Researcher: The starting design is a nanobody against a deazaflavin-dependent oxidoreductase of the nitroreductase family, from Alphaproteobacteria.

Target: MSTPKFDDIPKDINALIAAHIKQYLTDPEAAHMWDARPVGLPGEATTLLLTTIGRKSGEPRHVPLLYVDDGDGYLIIGSKGGNVDHPVWFLNLQANPECEIRVGAPPIKARARVLEGDERARAWKKITDLHHVYAKYQARADRQIPVVRLEPIKE

Starting nanobody: QVQLQESGGGLVQPGGSLRLSCAASGRIDDIDPMSWFRQAPGKEREFVAVAGEPPYGAFYADSVQGRFTVSRDDAKNTVYLQMNSLKPEDTAVYYCAIRRGGFSPYDFSYWGQGTQVTVSA

A model of the two together, with the target as the first chain:
Amino acid sequence: MSTPKFDDIPKDINALIAAHIKQYLTDPEAAHMWDARPVGLPGEATTLLLTTIGRKSGEPRHVPLLYVDDGDGYLIIGSKGGNVDHPVWFLNLQANPECEIRVGAPPIKARARVLEGDERARAWKKITDLHHVYAKYQARADRQIPVVRLEPIKE
Amino acid sequence: QVQLQESGGGLVQPGGSLRLSCAASGRIDDIDPMSWFRQAPGKEREFVAVAGEPPYGAFYADSVQGRFTVSRDDAKNTVYLQMNSLKPEDTAVYYCAIRRGGFSPYDFSYWGQGTQVTVSA
């Protein structure tokens, strides 16, 4: 029996992701709160839908993510469970930092910014205070896990 | 590299009990949530229980709360699902999984092969 890689998502999980994306695209208020118990967190967690431009295809790509509020922006993490490879959405944002986000609401335009230095350190502390497991993922990773701030663009 | 192997499934009468085991090869840290999911014929895979990260402990789907208990034996790299007061609607293939995702709610990286539980009169 082969060991699955991090990118090997079973078909039934893809169906769950597709259903959450569909719900976010049609009813973002309903899709915003998610039952986080399957990931070991108590109760409901907020999600956003991130839409990036595929770096290879040029087509829009949707991914539902947990996030942390940070003033007028939103924090997301490229941890991939401590895997050496970055998530595809992060690679897409590196190629094109312009994106759309749905935060329980219709889409707004945003720009991704990879946090560095003291700003990253403060964000990382905020994130790990809420989700302790990410400190352990960082300890496993042979790279610094990127913290990305999604910043709404004024009309 | 983690491989997961479920065992303990079988045929049981309503009201009966089963104990599922999920053994992991390789080392599992105490912070790696180990979850049970199930899939009934014609339905999507659904969450059952998780041995969550400290300090949060275990969590259960509403449909099994009070009847199922998840536990871990970290020395044996094993998680258990004690299923009591079984009902026909509990019939499914039961899967264990380890969460090693990023900020995605569906980021489970390793899955077992599944074990069949059948509850019938």

Numbering runs sequentially along each chain, with no antibody scheme. How does the design sit?

Modeller: Every structure and outcome here is computed, and none of these binders has been made or tested. In CDR3, Phe103 lies against the target's Leu66, Ile76, Ile77 and Tyr134, pairing backbones with Leu66. The binder's Tyr106 rests on the target's Leu16, Ile17 and Trp34 and hydrogen-bonds to His20. CDR1 aspartates form salt bridges with the target's Lys136 and Arg140, while CDR2 covers the target loop from Arg37 to Pro42.

Researcher: What would you expect R100H/G101K/Y106Q to do to binding?

Modeller: Probably weaken it. The mutant has no reliable pose. It replaces the binder's Arg100, which paired backbones with the target's Gly81, puts a long lysine where there was no side chain, and removes the Tyr106 ring. Any of these could be responsible, and the starting design stays the baseline.

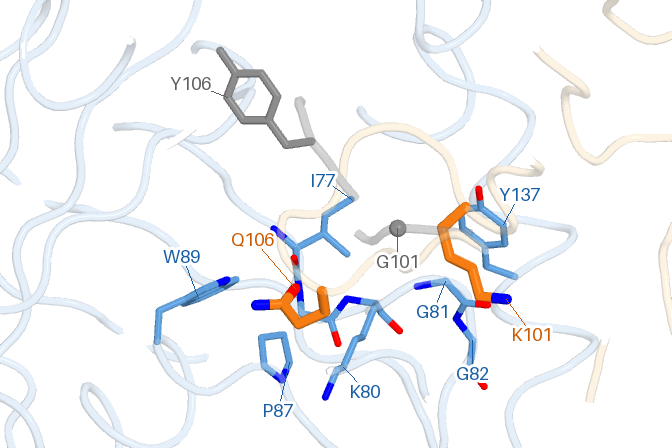
Y106Q and G101K laid onto the earlier pose, with old side chains gray, new ones orange and target residues, including Ser79, Trp89 and Tyr137, blue. Here and below, any dashes link polar atoms that lie close in one sampled model; a bond that most other predictions lack is treated as absent in the text.

Researcher: What's the likely effect of I31V/F108L/S109R?

Modeller: Likely a loss in binding, with no trustworthy pose. The binder's Ile31 lay on the target's Val133 and Lys136, and its Phe108 on Val39. Shrinking both may loosen the fit, though Arg109 also adds bulk and charge near the target's Pro4.

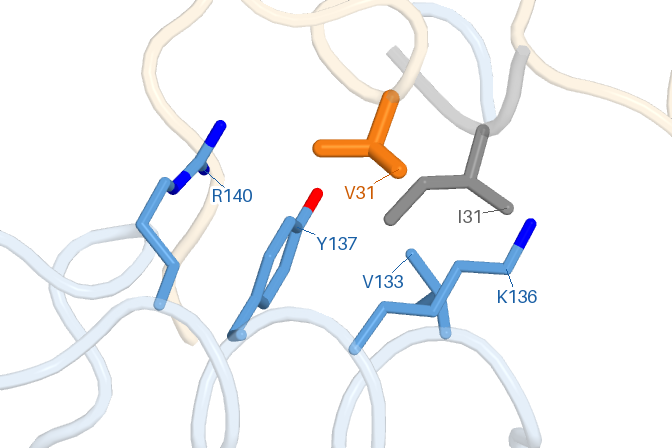
I31V beside the target's Val133, Lys136 and Arg140.

Researcher: Is F103S predicted to bind more strongly?

Modeller: Yes, it appears to, and it becomes the baseline. The binder's Ser103 gives up the ring's contacts with the target's Tyr67, Val68, Ile127 and Tyr134. As the pose shifts, it pairs backbones with both Leu66 and Ile77, and its hydroxyl hydrogen-bonds to the backbone of each. I infer that serine lets CDR3 settle close to these target residues while satisfying their polar groups.

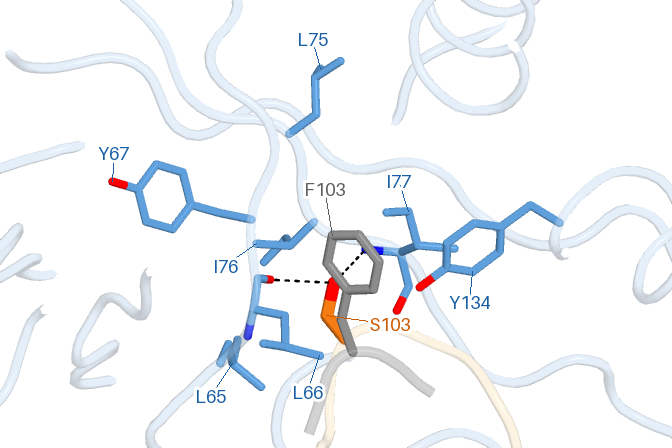
F103S among the target's Leu65, Leu66, Ile76 and Ile77.

Researcher: Should R27S/F59P/S103A/Y106R be considered a downgrade?

Modeller: Yes, a large predicted downgrade, with no dependable pose. Ala103 lacks the binder's new hydroxyl, Arg106 puts charge where a ring met the target's Ile17 and Trp34, and Pro59 replaces the ring on the target's Arg37. Their shares can't be separated.

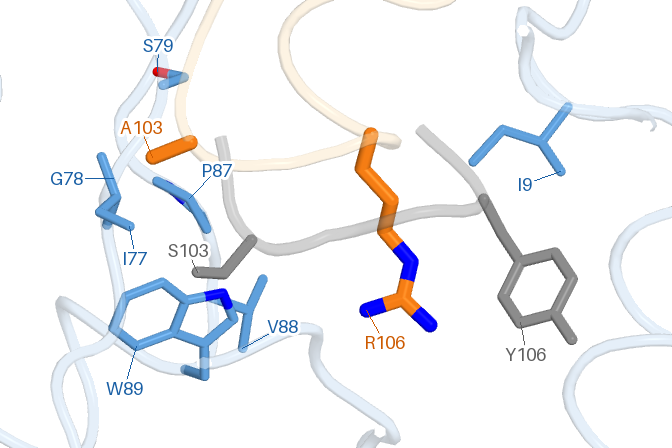
S103A and Y106R laid onto the earlier pose, near the target's Ile77, Ser79 and Trp89.

Researcher: Does R27Y hurt binding?

Modeller: No, predicted binding is essentially unchanged, so the baseline stands. The binder's Arg27 only grazed the target's Arg140, and tyrosine finds no lasting contact. The binder's Arg99 also loses a hydrogen bond to the backbone of the target's Val39, at little apparent cost.

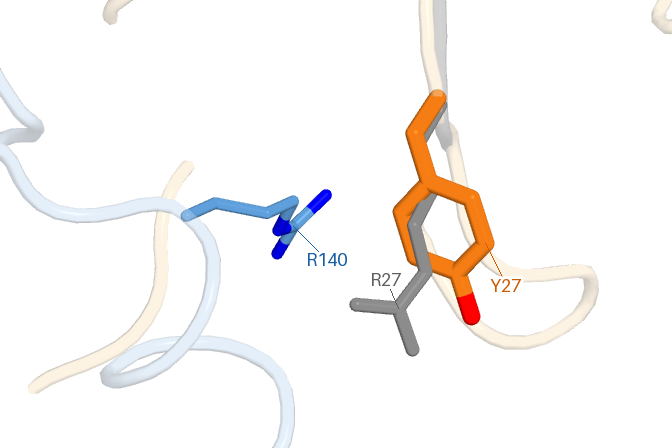
R27Y near the target's Arg140, with the old binder laid onto the new pose.

Researcher: What would you expect from R27S/S35G/S103I/S104D?

Modeller: Probably much weaker binding, and the pose is unresolved. In the binder, Ile103 cannot make serine's side-chain hydrogen bonds, and Asp104 adds charge where serine bonded to the target's Trp89. Positions 27 and 35 had little contact to lose, though glycine could loosen the fold.

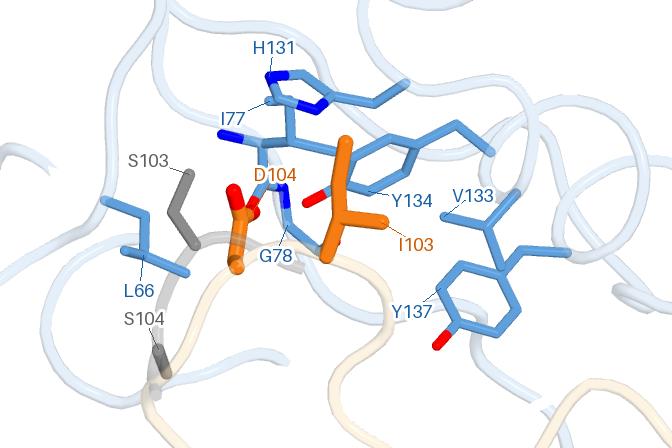
S103I and S104D laid onto the earlier pose, near the target's Leu66, Ile77 and Tyr134.

Researcher: What's the likely effect of R27K/R100D/G101S?

Modeller: Likely a gain, and all three enter the baseline. The binder's Lys27 rests on the target's Arg140 and hydrogen-bonds to the backbone of Ala139. Its Asp100 leaves the target's Val84 and just brushes Lys80 and Gly81, while its Ser101 makes only light contact. An acid may suit this lysine- and arginine-bearing surface, but no mutation can take sole credit.

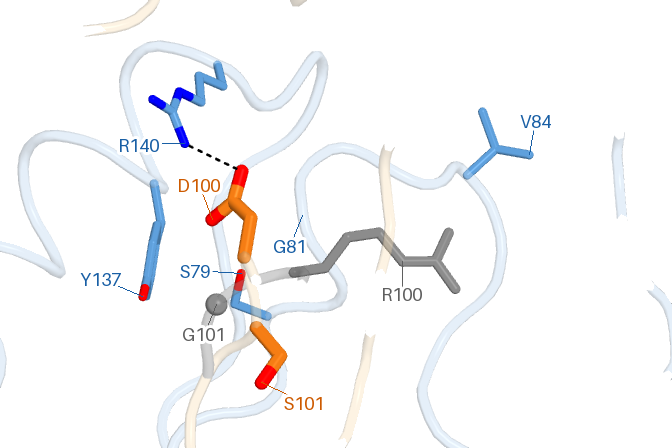
R100D and G101S near the target's Ser79, Gly81, Val84 and Tyr137.

Researcher: Is S103H predicted to bind more strongly?

Modeller: No, it appears far weaker, with no reliable pose. Histidine is polar, but its ring probably cannot reproduce the short hydrogen bonds from the binder's serine to the backbone of the target's Leu66 and Ile77.

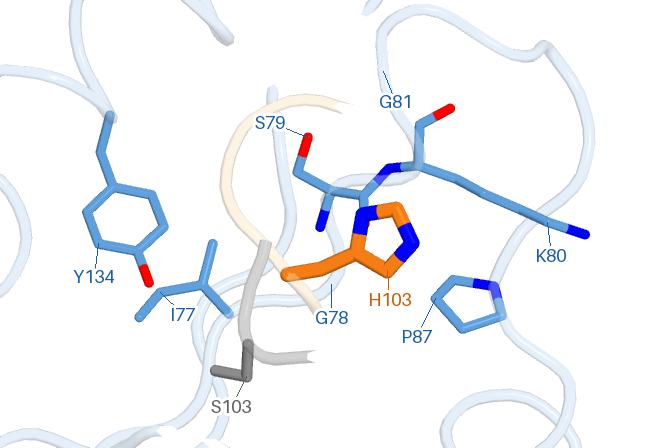
S103H laid onto the earlier pose, near the target's Ile77, Ser79 and Tyr134.

Researcher: Is I31H/P33H/S101Y/Y106I a downgrade?

Modeller: Yes, a steep one in the predictions, and the mutant has no convincing placement. The binder loses Pro33's contact with the target's Gly40 and Tyr106's hydrogen bond to the target's His20, while positions 31 and 101 take on rings. The cause could lie in either loop.

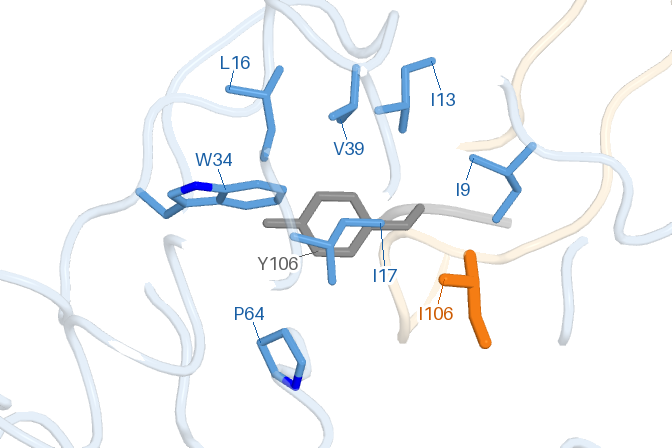
Y106I among the target's Ile13, Leu16, Ile17 and Trp34.

Researcher: Does D29N/G102S/S104Y/Y110H hurt binding?

Modeller: No, it is predicted to help, and it becomes the baseline. The binder's Tyr104 lies on the target's Val63 and Leu65, covering a hydrophobic strand that serine hardly reached. Ser102 settles on the target's Gly78, His110 moves from the target's Gly81 to Asn83, and Asn29 trades a salt bridge with the target's Lys136 for contact with Arg140. The binder's Ser101 also gains a hydrogen bond to the backbone of the target's Lys80. The gain belongs to the set.

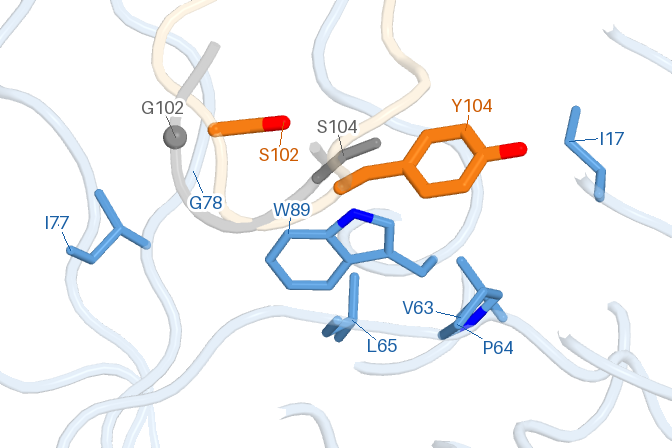
G102S and S104Y beside the target's Val63, Leu65 and Gly78.

Researcher: What would you expect Y106L to do?

Modeller: Probably weaken binding sharply. The binder's Tyr106 lay on the target's Leu16, Ile17 and Trp34, hydrogen-bonding to His20 and Trp34. Leucine touches Ile13 and Val39 instead, and the pose shifts. The binder's Tyr104 picks up His20 without making good the loss. The site seems to want a ring with a polar tip.

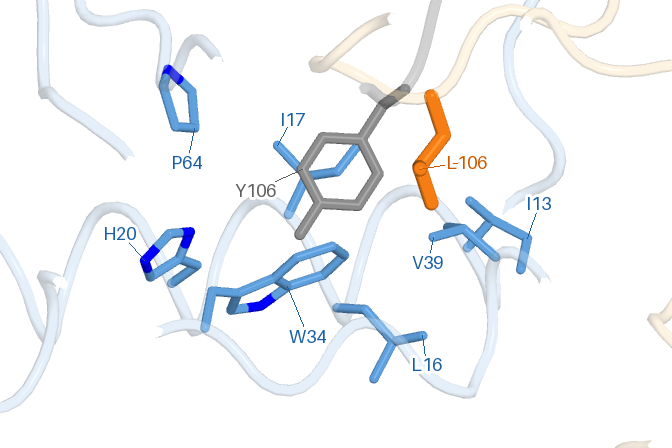
Y106L among the target's Ile13, Ile17, His20, Trp34 and Val39.

Researcher: What's the likely effect of S101A/S103Q/Y106L?

Modeller: Likely a heavy loss, with no credible pose. Leu106 was costly alone, and here the binder also loses the hydroxyls at 101 and 103 that bonded to the target's backbone.

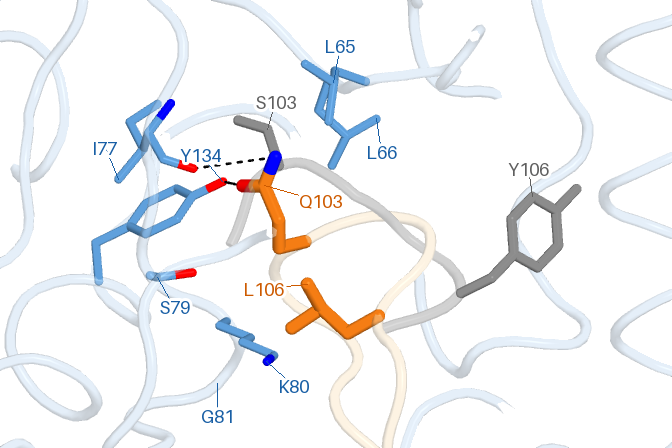
S103Q and Y106L, with the target's Leu66, Ile77 and Lys80.

Researcher: Is Y56F/S103E/Y104G/Y106E predicted to bind more strongly?

Modeller: No, it appears much weaker, and its pose is uncertain. The binder's Phe56 keeps a ring for the target's Leu41 and Pro42, but Gly104 removes the ring covering the target's Val63 and Leu65. Glutamates at 103 and 106 would bring charge to largely hydrophobic sites, a plausible further cost.

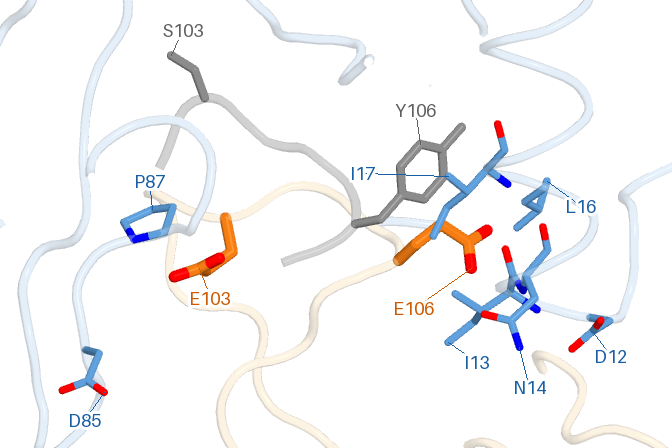
S103E and Y106E laid onto the earlier pose, near the target's Asp12, Ile13, Ile17 and Asp85.

Researcher: Should D100V be considered a downgrade?

Modeller: Yes, a predicted downgrade. In the baseline, the binder's Asp100 hydrogen-bonds to the target's Ser79, whereas valine merely leans on Lys80. The binder's Ser101 and Ser102 also lose their hold on the target's Lys80 and Gly78, which suggests that aspartate helps position its neighbours.

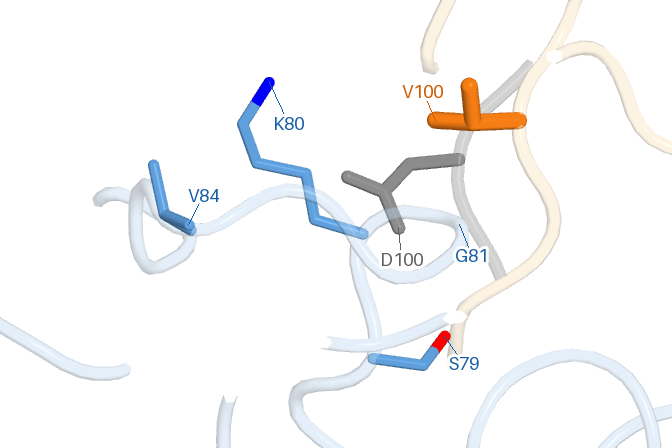
D100V beside the target's Ser79, Lys80 and Gly81.

Researcher: Does S101W hurt binding?

Modeller: Yes, it is predicted to hurt badly. The binder's tryptophan still touches the target's Tyr137, but the hydrogen bonds to Tyr134 and the Lys80 backbone disappear. Farther off, the binder's Glu53 loses its backbone pairing with the target's Gly40. The large ring probably keeps the binder from seating closely.

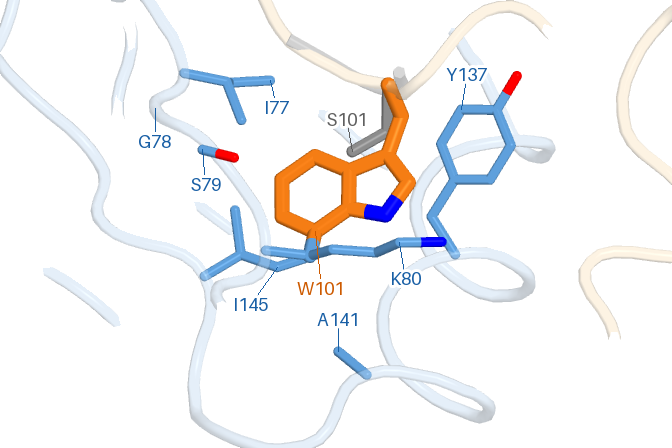
S101W among the target's Ser79, Lys80, Tyr137 and Ile145.

Researcher: What would you expect from I31L/D100S/S103D/S109H?

Modeller: Probably far weaker binding, in a shifted pose. The binder's Leu31 keeps the contacts with the target's Val133 and Lys136, but Ser100 lets go of the target's Ser79, and His109 leaves the target's Val84. Asp103 bonds to Ser79 in place of the target's Leu66 and Ile77. Losing that pairing is a plausible cause, though it isn't isolated.

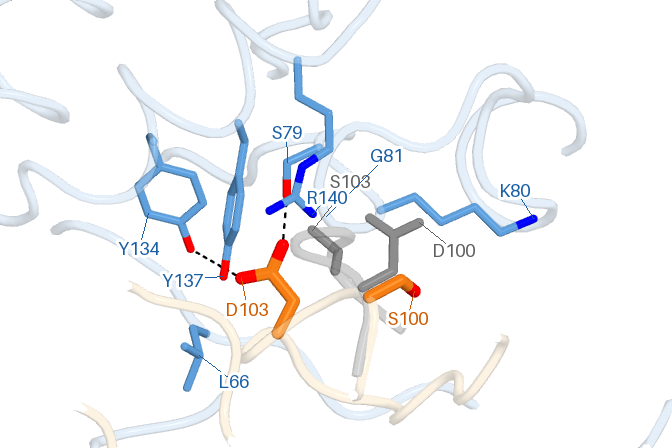
S103D and D100S near the target's Leu66, Ser79 and Arg140, with the old binder laid onto the new pose.

Researcher: What's the likely effect of S103V?

Modeller: Likely a large loss, with no reliable pose. Valine is fairly small, but it is branched and has no hydroxyl to offer the backbone of the target's Leu66 and Ile77. A compact side chain alone seems insufficient.

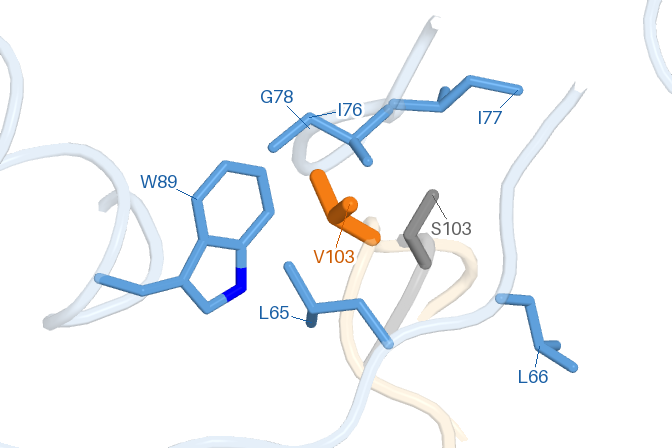
S103V laid onto the earlier pose, near the target's Leu65, Leu66, Ile76 and Ile77.

Researcher: Which design comes out best?

Modeller: The one carrying R27K/D29N/R100D/G101S/G102S/F103S/S104Y/Y110H. It is predicted to bind far better than the start, with moderate confidence in its interface.

Final nanobody: QVQLQESGGGLVQPGGSLRLSCAASGKINDIDPMSWFRQAPGKEREFVAVAGEPPYGAFYADSVQGRFTVSRDDAKNTVYLQMNSLKPEDTAVYYCAIRDSSSYPYDFSHWGQGTQVTVSA

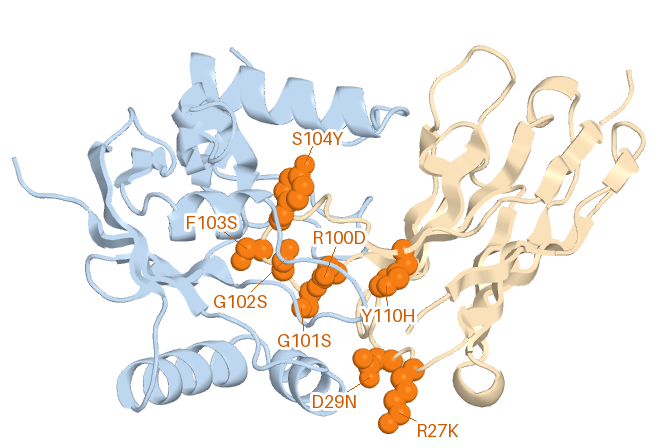
The final complex, with the target pale blue, the binder pale orange and side chains that differ from the start as orange spheres.

Researcher: What does this target want from a binder?

Modeller: The predictions favor a CDR3 that meets the target's backbone with small polar residues and its hydrophobic patches with tyrosines. The binder's Ser103 bonds to the target's Leu66 and Ile77, its Asp100 to Ser79, and its Ser101 to Lys80. Its Tyr106 supplies both a ring and a hydroxyl to the target's Ile17, His20 and Trp34 site.

The binder's Ser102 and Tyr104 also look useful, though they arrived in a group, and CDR2 keeps its cover over the target's Arg37 to Pro42 loop. Binder position 27 seems tolerant. The predictions argue against replacing Ser103, even with something small or polar, and against a bulky ring at 101, valine at 100 or an aliphatic side chain at 106.